# Tuning a minibinder against a bacteriophage protein

The target is a bacteriophage protein from Burkholderiaceae, possibly a single domain of it.

Target sequence: MRKVIPFGRRAVAPNTPRDVEANCAHRNLRLVEQSDIVMCAVCHATLSPIWALSMLSEQYAFAMAHIDRLKSRIELADARILELSQELDAMLPGEKKPE

Starting binder sequence: GPLTPAQWREKLREVGEVIESPGVEDIARARARLILALARIVVRDEATPDSLAKARRILDFVADDIRRLLQ

Computed backbone of the complex, before any changes:
């Protein structure tokens, strides 16, 4: 069921010898702006800038798409709640005023 | 087609302007700023045809996404 592959896993498999920390997915980045070095904030490995750029871009796109889907579901749920509320009010002509 | 160095400087400046537009949500702006910073490093230090094409696509995607959200 989990089709989503962690970004670090797509670029670097956990057991790939490329990284000193084979089990780190490098999802938390730190940019040292004075030296333009890209590091993993967890294991401190120096990362390729293009790899880091690709990983962030995919994380950004995935997060935005997921947020859009959640917003749509919330809007549908809100509309349904409003419908049910109106149906309930129609069934109870003597309106109660709960706080 | 590939961008010249002058066209890259203008592309990076233009995307930066979009990212700093009023109305961009803080989390989106923070992520876009980091993406732009990494793209600058790629253009300067890892400028191969493939990396430049990818950086361009990513910058265009982010800028277009922000423009759509601000309309």
């Amino acid at each position: 069921m989990r089709k989503v592959i962690p970004f670090g896993r797509r670029a670097v498999a956990p057991n790939t010898p490329r990284d000193v920390e084979a089990n780190c997915a490098h999802r938390n980045l730190r940019l040292v702006e004075q030296s333009d070095i890209v590091m993993c904030a967890v294991c401190h490995a120096t990362l390729s800038p293009i790899w880091a750029l690709s990983m962030l871009s995919e994380q950004y796109a995935f997060a935005m798409a997921h947020i859009d889907r959640l917003k749509s579901r919330i809007e549908l749920a809100d509309a349904r709640i409003l419908e049910l509320s109106q149906e309930l009010d129609a069934m109870l002509p003597g309106e109660k005023k709960p706080e | 087609g590939p961008l010249t160095p002058a066209q890259w400087r203008e592309k990076l400046r233009e995307v930066g302007e979009v990212i700093e537009s009023p109305g961009v949500e803080d989390i989106a702006r923070a992520r876009a700023r980091l993406i732009l910073a990494l793209a600058r490093i790629v253009v300067r230090d890892e400028a191969t045809p493939d990396s430049l094409a990818k950086a361009r696509r990513i910058l265009d995607f982010v800028a277009d996404d922000i423009r759509r959200l601000l309309q």

All structures and binding effects described here are computed estimates that only experiments could confirm.

## Round 1: L69->R

What happens when L69, near the end of the binder's helix 3, becomes arginine? The variant is expected to be a far stronger binder. Arginine keeps leucine's contact with target M64 and adds a salt bridge to target D68, which probably outweighs the like charge of target K71 nearby. Binder I27 and R31 also gain contacts, while binder L34 loses touch with target L31. This design becomes the template, the best so far, on which further changes are made.

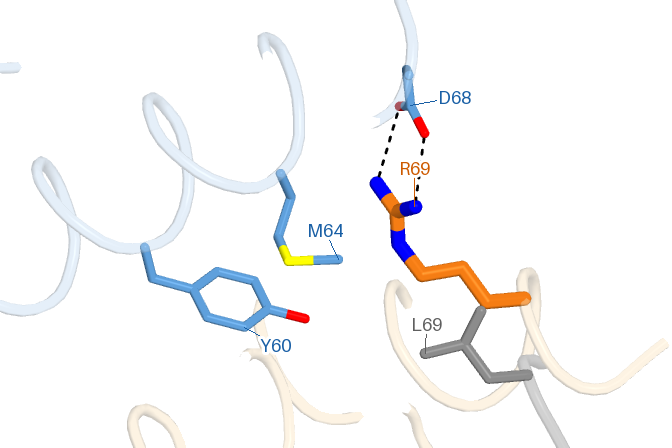
L69->R beside target Y60, M64 and D68, with the old side chain gray, the new one orange and target residues blue. The close-ups each come from a single predicted structure, whose polar contacts are dashed; the discussion ignores those that don't recur across predictions.

## Round 2: R31->Q

Can glutamine stand in for R31 in the binder's helix 2? It ranks about the same, so the template stays. Arginine lies against target Y60 and A63, while glutamine reaches only Y60. Neither the charge nor the A63 contact appears essential.

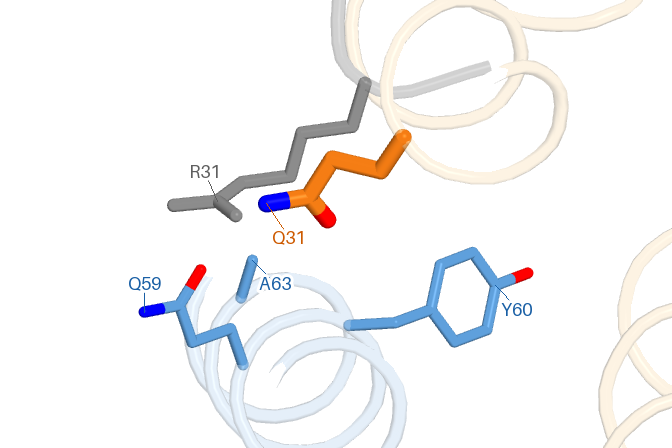
R31->Q with target Q59, Y60 and A63.

## Round 3: R44->Y

How does tyrosine fare in place of binder R44, late in helix 2? The change is predicted to be tolerated, but is not kept. The salt bridge to target D36 disappears, tyrosine finds no lasting partner, and binder I27 leaves target I67. This salt bridge seems to contribute little.

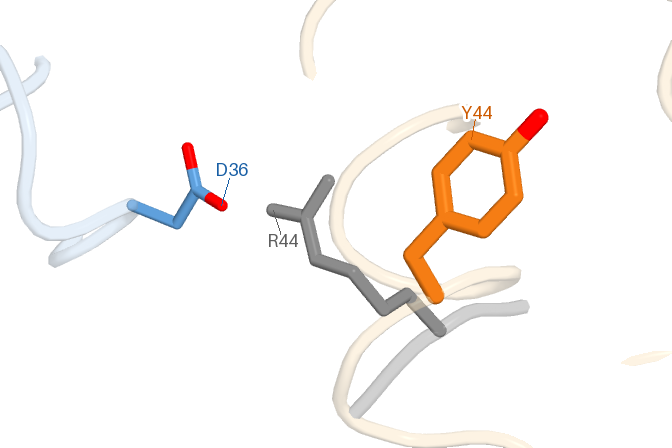
R44->Y with target D36.

## Round 4: V62->T

Does it matter if V62 in the binder's helix 3 becomes threonine, similar in shape but more polar? The prediction is about level, and valine stays. Valine rests against target Y60, which threonine only grazes, while binder R44 settles against target D36. Close packing at position 62 appears optional.

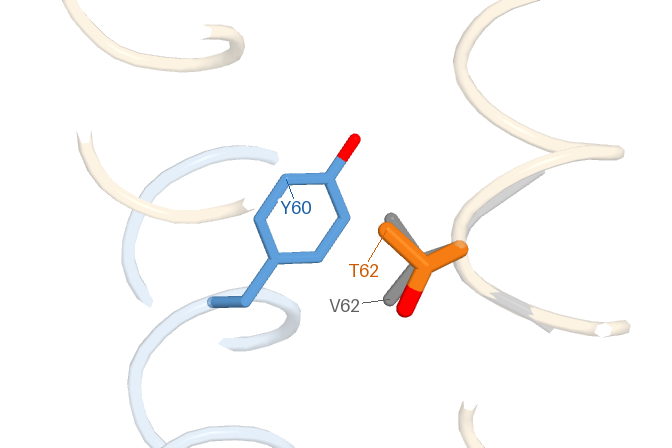
V62->T with target Y60.

## Round 5: I58->W

What about a bulky tryptophan for I58, midway along the binder's helix 3? It ranks alongside the template and is set aside. Isoleucine touches target L53 and S57, whereas tryptophan lies along target S54, S57 and E58. It also forms a hydrogen bond to S54, but binder K54 loses its own, so gains and losses may cancel.

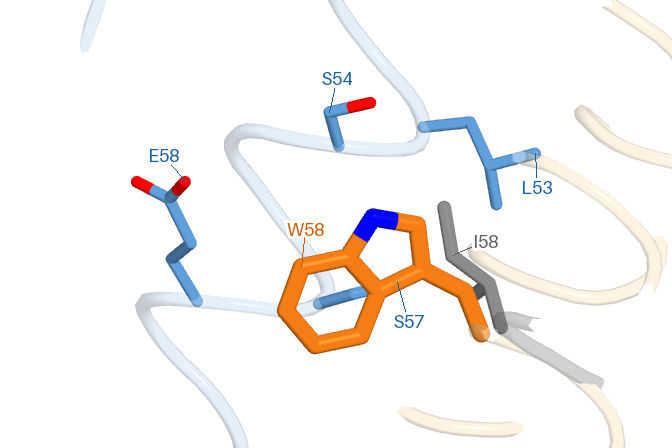
I58->W with target L53, S54, S57 and E58.

## Round 6: K54->R

Is arginine any different from lysine at position 54 in the binder's helix 3? Predicted binding hardly moves, and the template keeps lysine. Both long, positive side chains lean on target I50 and form a hydrogen bond to target S54, so they appear to do the same job.

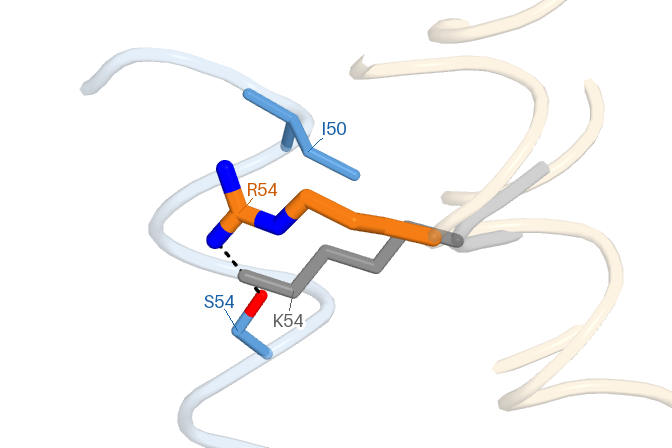
K54->R with target I50 and S54.

## Round 7: E46->F, A55->V and R69->Y

What if binder loop residue E46 becomes phenylalanine while A55 and R69 in helix 3 become valine and tyrosine? This variant is expected to be a far weaker binder, and it is dropped.

Y69 touches target M64 and I67 but cannot form the salt bridge to D68. F46 keeps only target P49, giving up glutamate's hydrogen bonds to S48 and the I50 backbone. Position 55 scarcely reaches the target in either form. The lost salt bridge is a plausible cause given round 1, but the effects of the three changes cannot be separated.

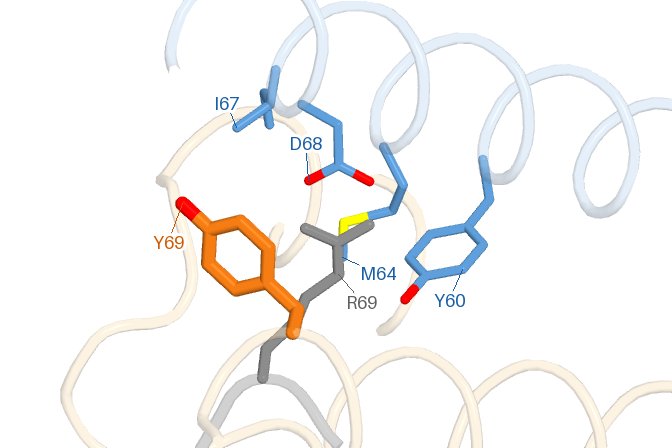
R69->Y with target Y60, M64, I67 and D68.

## Round 8: A28->P

How does proline do in place of A28, early in the binder's helix 2? It comes out even in the prediction, so alanine remains. Both residues touch target M64. Proline often disrupts a helix, but a helix's first turn accommodates it more easily, which may explain the result.

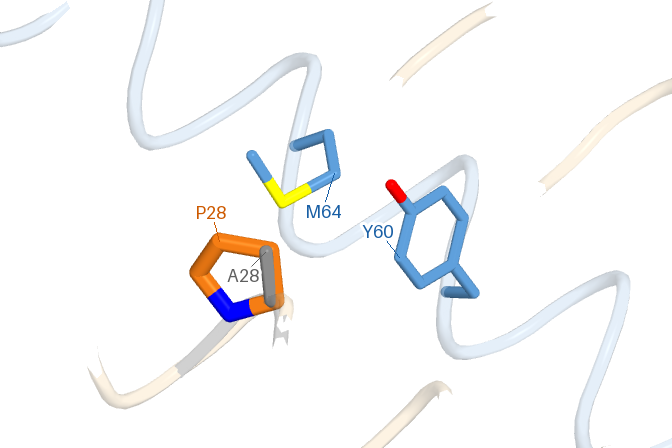
A28->P with target Y60 and M64, the old binder overlaid on the new pose.

## Round 9: D45->T

What does threonine do in place of D45, at the end of the binder's helix 2? The change is predicted to be advantageous and enters the template. Aspartate has no stable contact, whereas threonine sits against target D36. Binder L34 also regains target L31, and binder I41 reaches target V38. The benefit may come from closer packing, from removing a negative charge near the acidic D36, or from both.

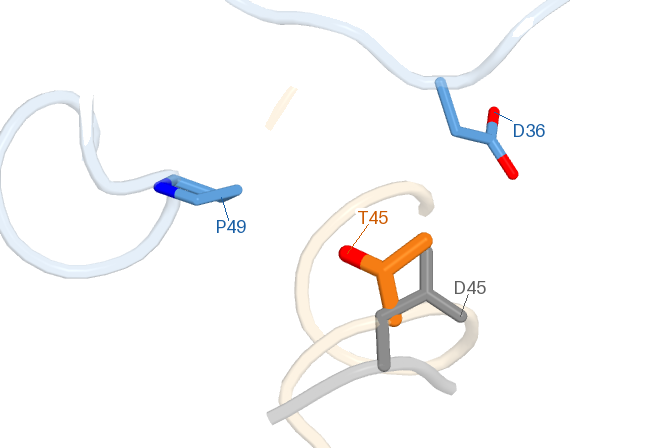
D45->T with target D36 and P49.

## Round 10: A30->L

Does enlarging A30 to leucine in the binder's helix 2 make a difference? The ranking is essentially unchanged, as is the template. Neither side chain makes lasting contact with the target, so the extra hydrophobic bulk apparently goes unused.

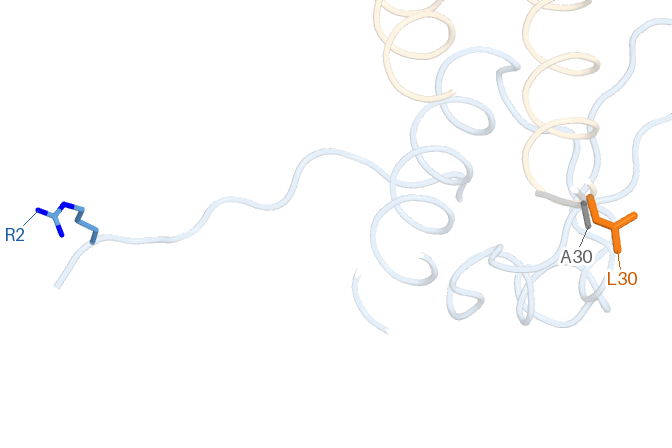
A30->L with target R2.

## Round 11: E25->Y, R44->Y and D65->V

What follows when tyrosines replace binder E25 in a loop and R44 in helix 2, and valine replaces D65 in helix 3? The design comes out far behind in the prediction and is discarded.

Neither tyrosine holds a contact, and the salt bridges from E25 to target K71 and from R44 to target D36 vanish. V65 touches target Y60 and M64 but cannot make aspartate's hydrogen bond to Y60, and binder F61 also parts from that ring. Since R44->Y alone is tolerated on an earlier template, the other two changes are the likelier causes.

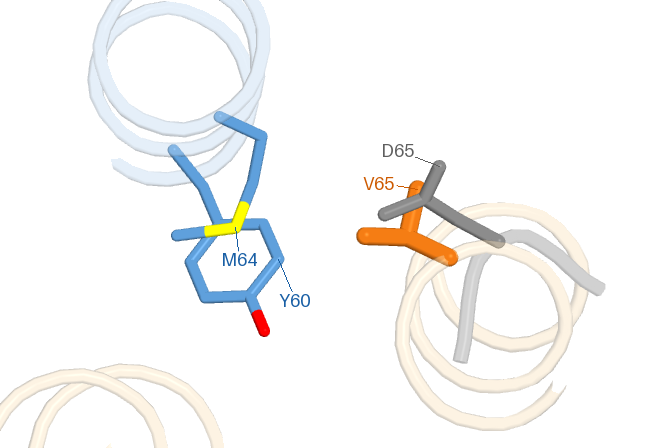
D65->V with target Y60 and M64.

## Round 12: E46->Y, S51->D and V62->L

How does the binder respond to tyrosine at loop position 46, with aspartate at 51 and leucine at 62 in helix 3? The combination is predicted to be tolerated, though it is not carried forward. D51 still meets target I50, L62 still meets target Y60, and binder A39 gains target L53.

Y46, however, loses all of glutamate's contacts with target S48, P49 and I50. Either those matter less than their hydrogen bonds suggest, or the other changes compensate. This is a reason not to pin round 7 on position 46 alone.

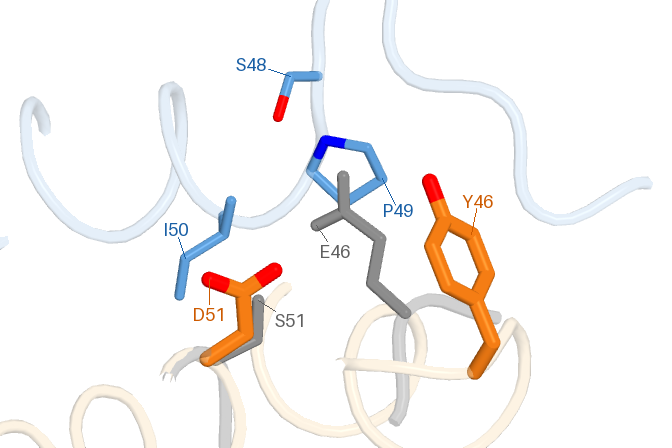
E46->Y and S51->D with target S48, P49 and I50.

## Round 13: R31->Y, L34->R and I41->M

What comes of placing tyrosine at 31, arginine at 34 and methionine at 41, all along the binder's helix 2? The variant comes out ahead in the prediction and becomes the template.

Y31 keeps the contacts with target Y60 and A63 and extends to L56 and Q59. R34 gives up target L56 but stays against target L31 and forms a hydrogen bond to the backbone of target L29. The flexible M41 trades target V38 for E33 and I37, and binder A37 now touches E33 too. Broader coverage of the target may explain the gain, but no single change can take the credit.

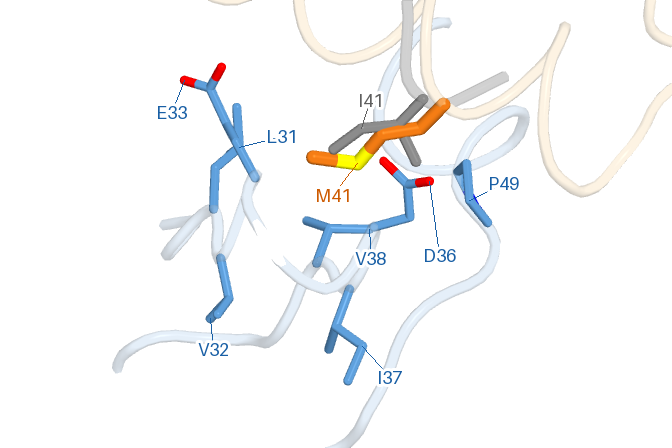
I41->M with target L31, V32, E33, D36, I37, V38 and P49.

## Round 14: A28->S, L38->F and D65->A

Where does the binder land with serine at 28 and phenylalanine at 38 in helix 2, plus alanine at 65 in helix 3? It ranks worse, and the template stands.

F38 keeps leucine's hydrophobic partners, target L31, V38, A52, L53 and L56, and adds L29. Yet binder Y31, R34 and A37 lose contacts while A39 and V42 gain them, so the ring may shift the helix. A65 cannot form a hydrogen bond to target Y60, although S28 now does. As in round 11, removing D65 accompanies a setback, but neither round isolates it.

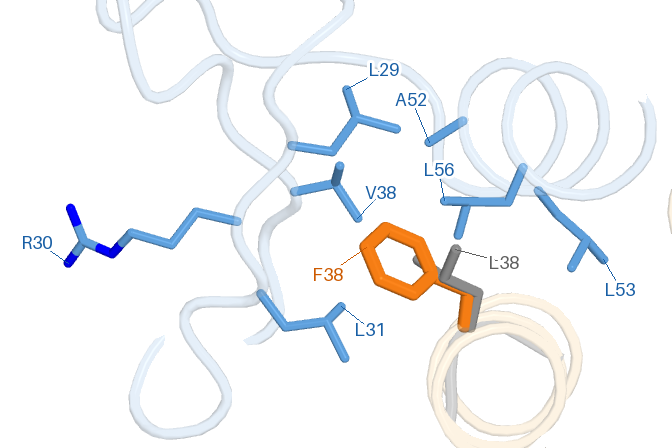
L38->F with target L29, R30, L31, V38, A52, L53 and L56, the old binder overlaid on the new pose.

## Round 15: Y31->F

Does Y31 in the binder's helix 2 behave differently as phenylalanine, without its hydroxyl? The two are expected to bind about equally, and tyrosine stays. Both rings cover target L56, Q59, Y60 and A63, which suggests that the hydroxyl adds little.

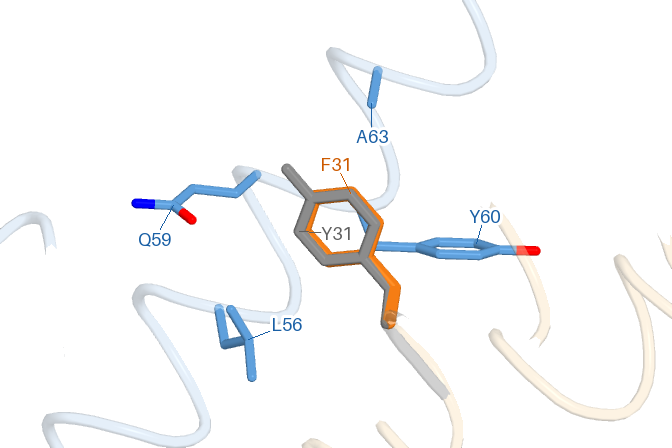
Y31->F with target L56, Q59, Y60 and A63.

## Round 16: S51->N

What if S51, early in the binder's helix 3, grows into asparagine? The change is predicted to be neutral and is left out. Both polar side chains touch target I50, and the longer one finds no new partner.

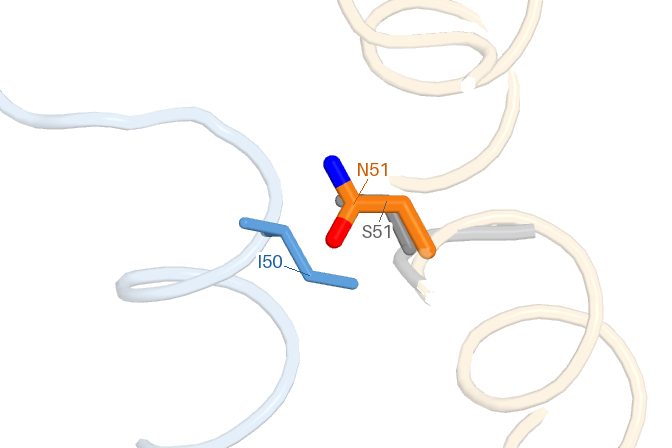
S51->N with target I50.

## Round 17: S51->I

And how does a hydrophobic isoleucine do at that same binder position? It too ranks level with the template, so serine remains. The contact with target I50 persists, while binder I58 gains target S54 and binder R34 slips off target L31. A more hydrophobic partner for I50 brings no evident benefit here.

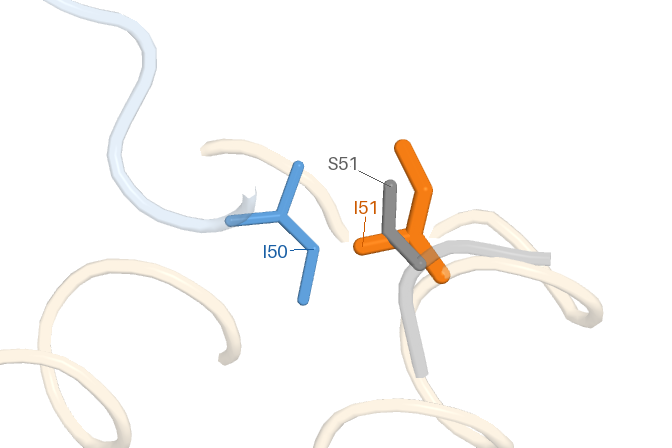
S51->I with target I50.

## Round 18: R44->N

Can a short, neutral asparagine replace R44 in the binder's helix 2? It is predicted to be tolerated, without displacing the template. Asparagine still touches target D36, with a hydrogen bond in place of the salt bridge. As in round 3, the positive charge seems dispensable.

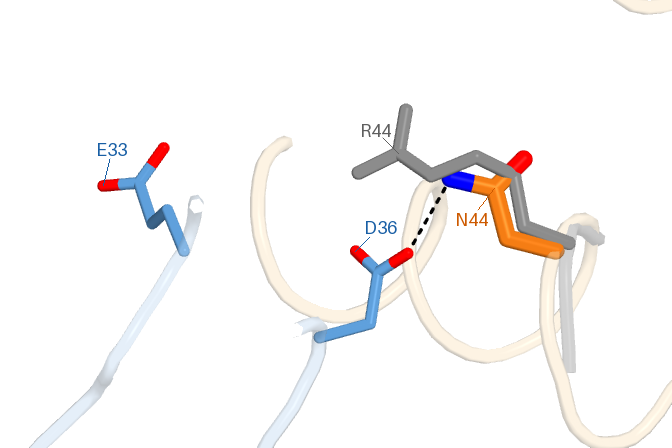
R44->N with target E33 and D36.

## Round 19: M41->F

What does phenylalanine do in place of M41 in the binder's helix 2? It comes out about even in the prediction, and methionine is retained. The ring keeps the contacts with target L31, E33, D36, I37 and P49 and adds V38, while binder A37 loses E33. The site appears to accept either large hydrophobic side chain.

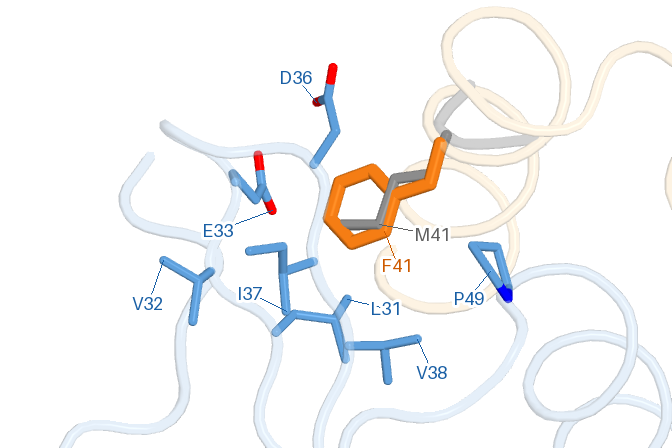
M41->F with target L31, V32, E33, D36, I37, V38 and P49.

## What this target wants from a binder

The best design overall is the template from round 13, which carries R31->Y, L34->R, I41->M, D45->T and L69->R. It is expected to be a far stronger binder than the start, and its interface is predicted with confidence.

Final binder sequence: GPLTPAQWREKLREVGEVIESPGVEDIARAYARRILALARMVVRTEATPDSLAKARRILDFVADDIRRRLQ

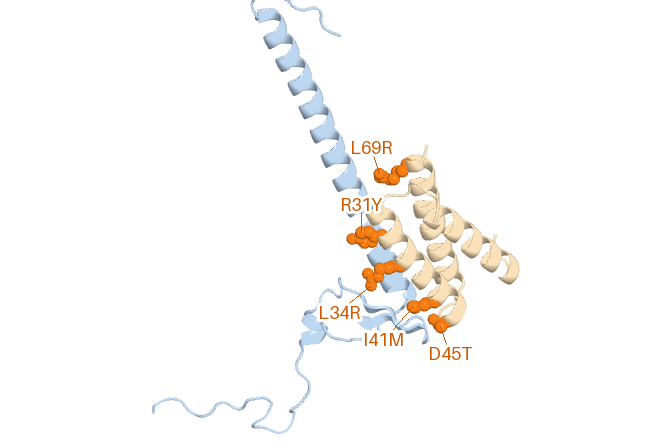
The whole final complex, with the target pale blue, the binder pale orange and side chains that differ from the start as orange spheres.

The predictions favor a hydrophobic center with well-placed polar groups around it. In the modelled complex, binder I35, L38, M41 and V42 on helix 2 cover a surface that includes target L31, P49, I50, L53 and L56. From helix 3, binder I58, F61 and V62 meet target L53, S57, Y60 and A61. An aromatic ring at binder position 31, arginine at 34 and a large hydrophobic residue at 41 are favored as a group, with phenylalanine an equal alternative at 31 or 41.

The clearest preferences come from single changes: arginine at binder position 69, within reach of target D68, and threonine rather than aspartate at 45, beside target D36. The predictions also lean toward keeping binder D65 bonded to target Y60, binder E25 paired with target K71, and leucine at 38, although that evidence comes only from combined changes.

Binder positions 28, 30, 44, 51, 54, 58 and 62 accept the single substitutions tried with no clear predicted gain or loss, and the importance of binder E46 remains unsettled. What the predictions disfavor most are combinations that replace the charged residues facing target Y60, D68 and K71 with hydrophobic or aromatic ones, even when some of the replacements still touch the target.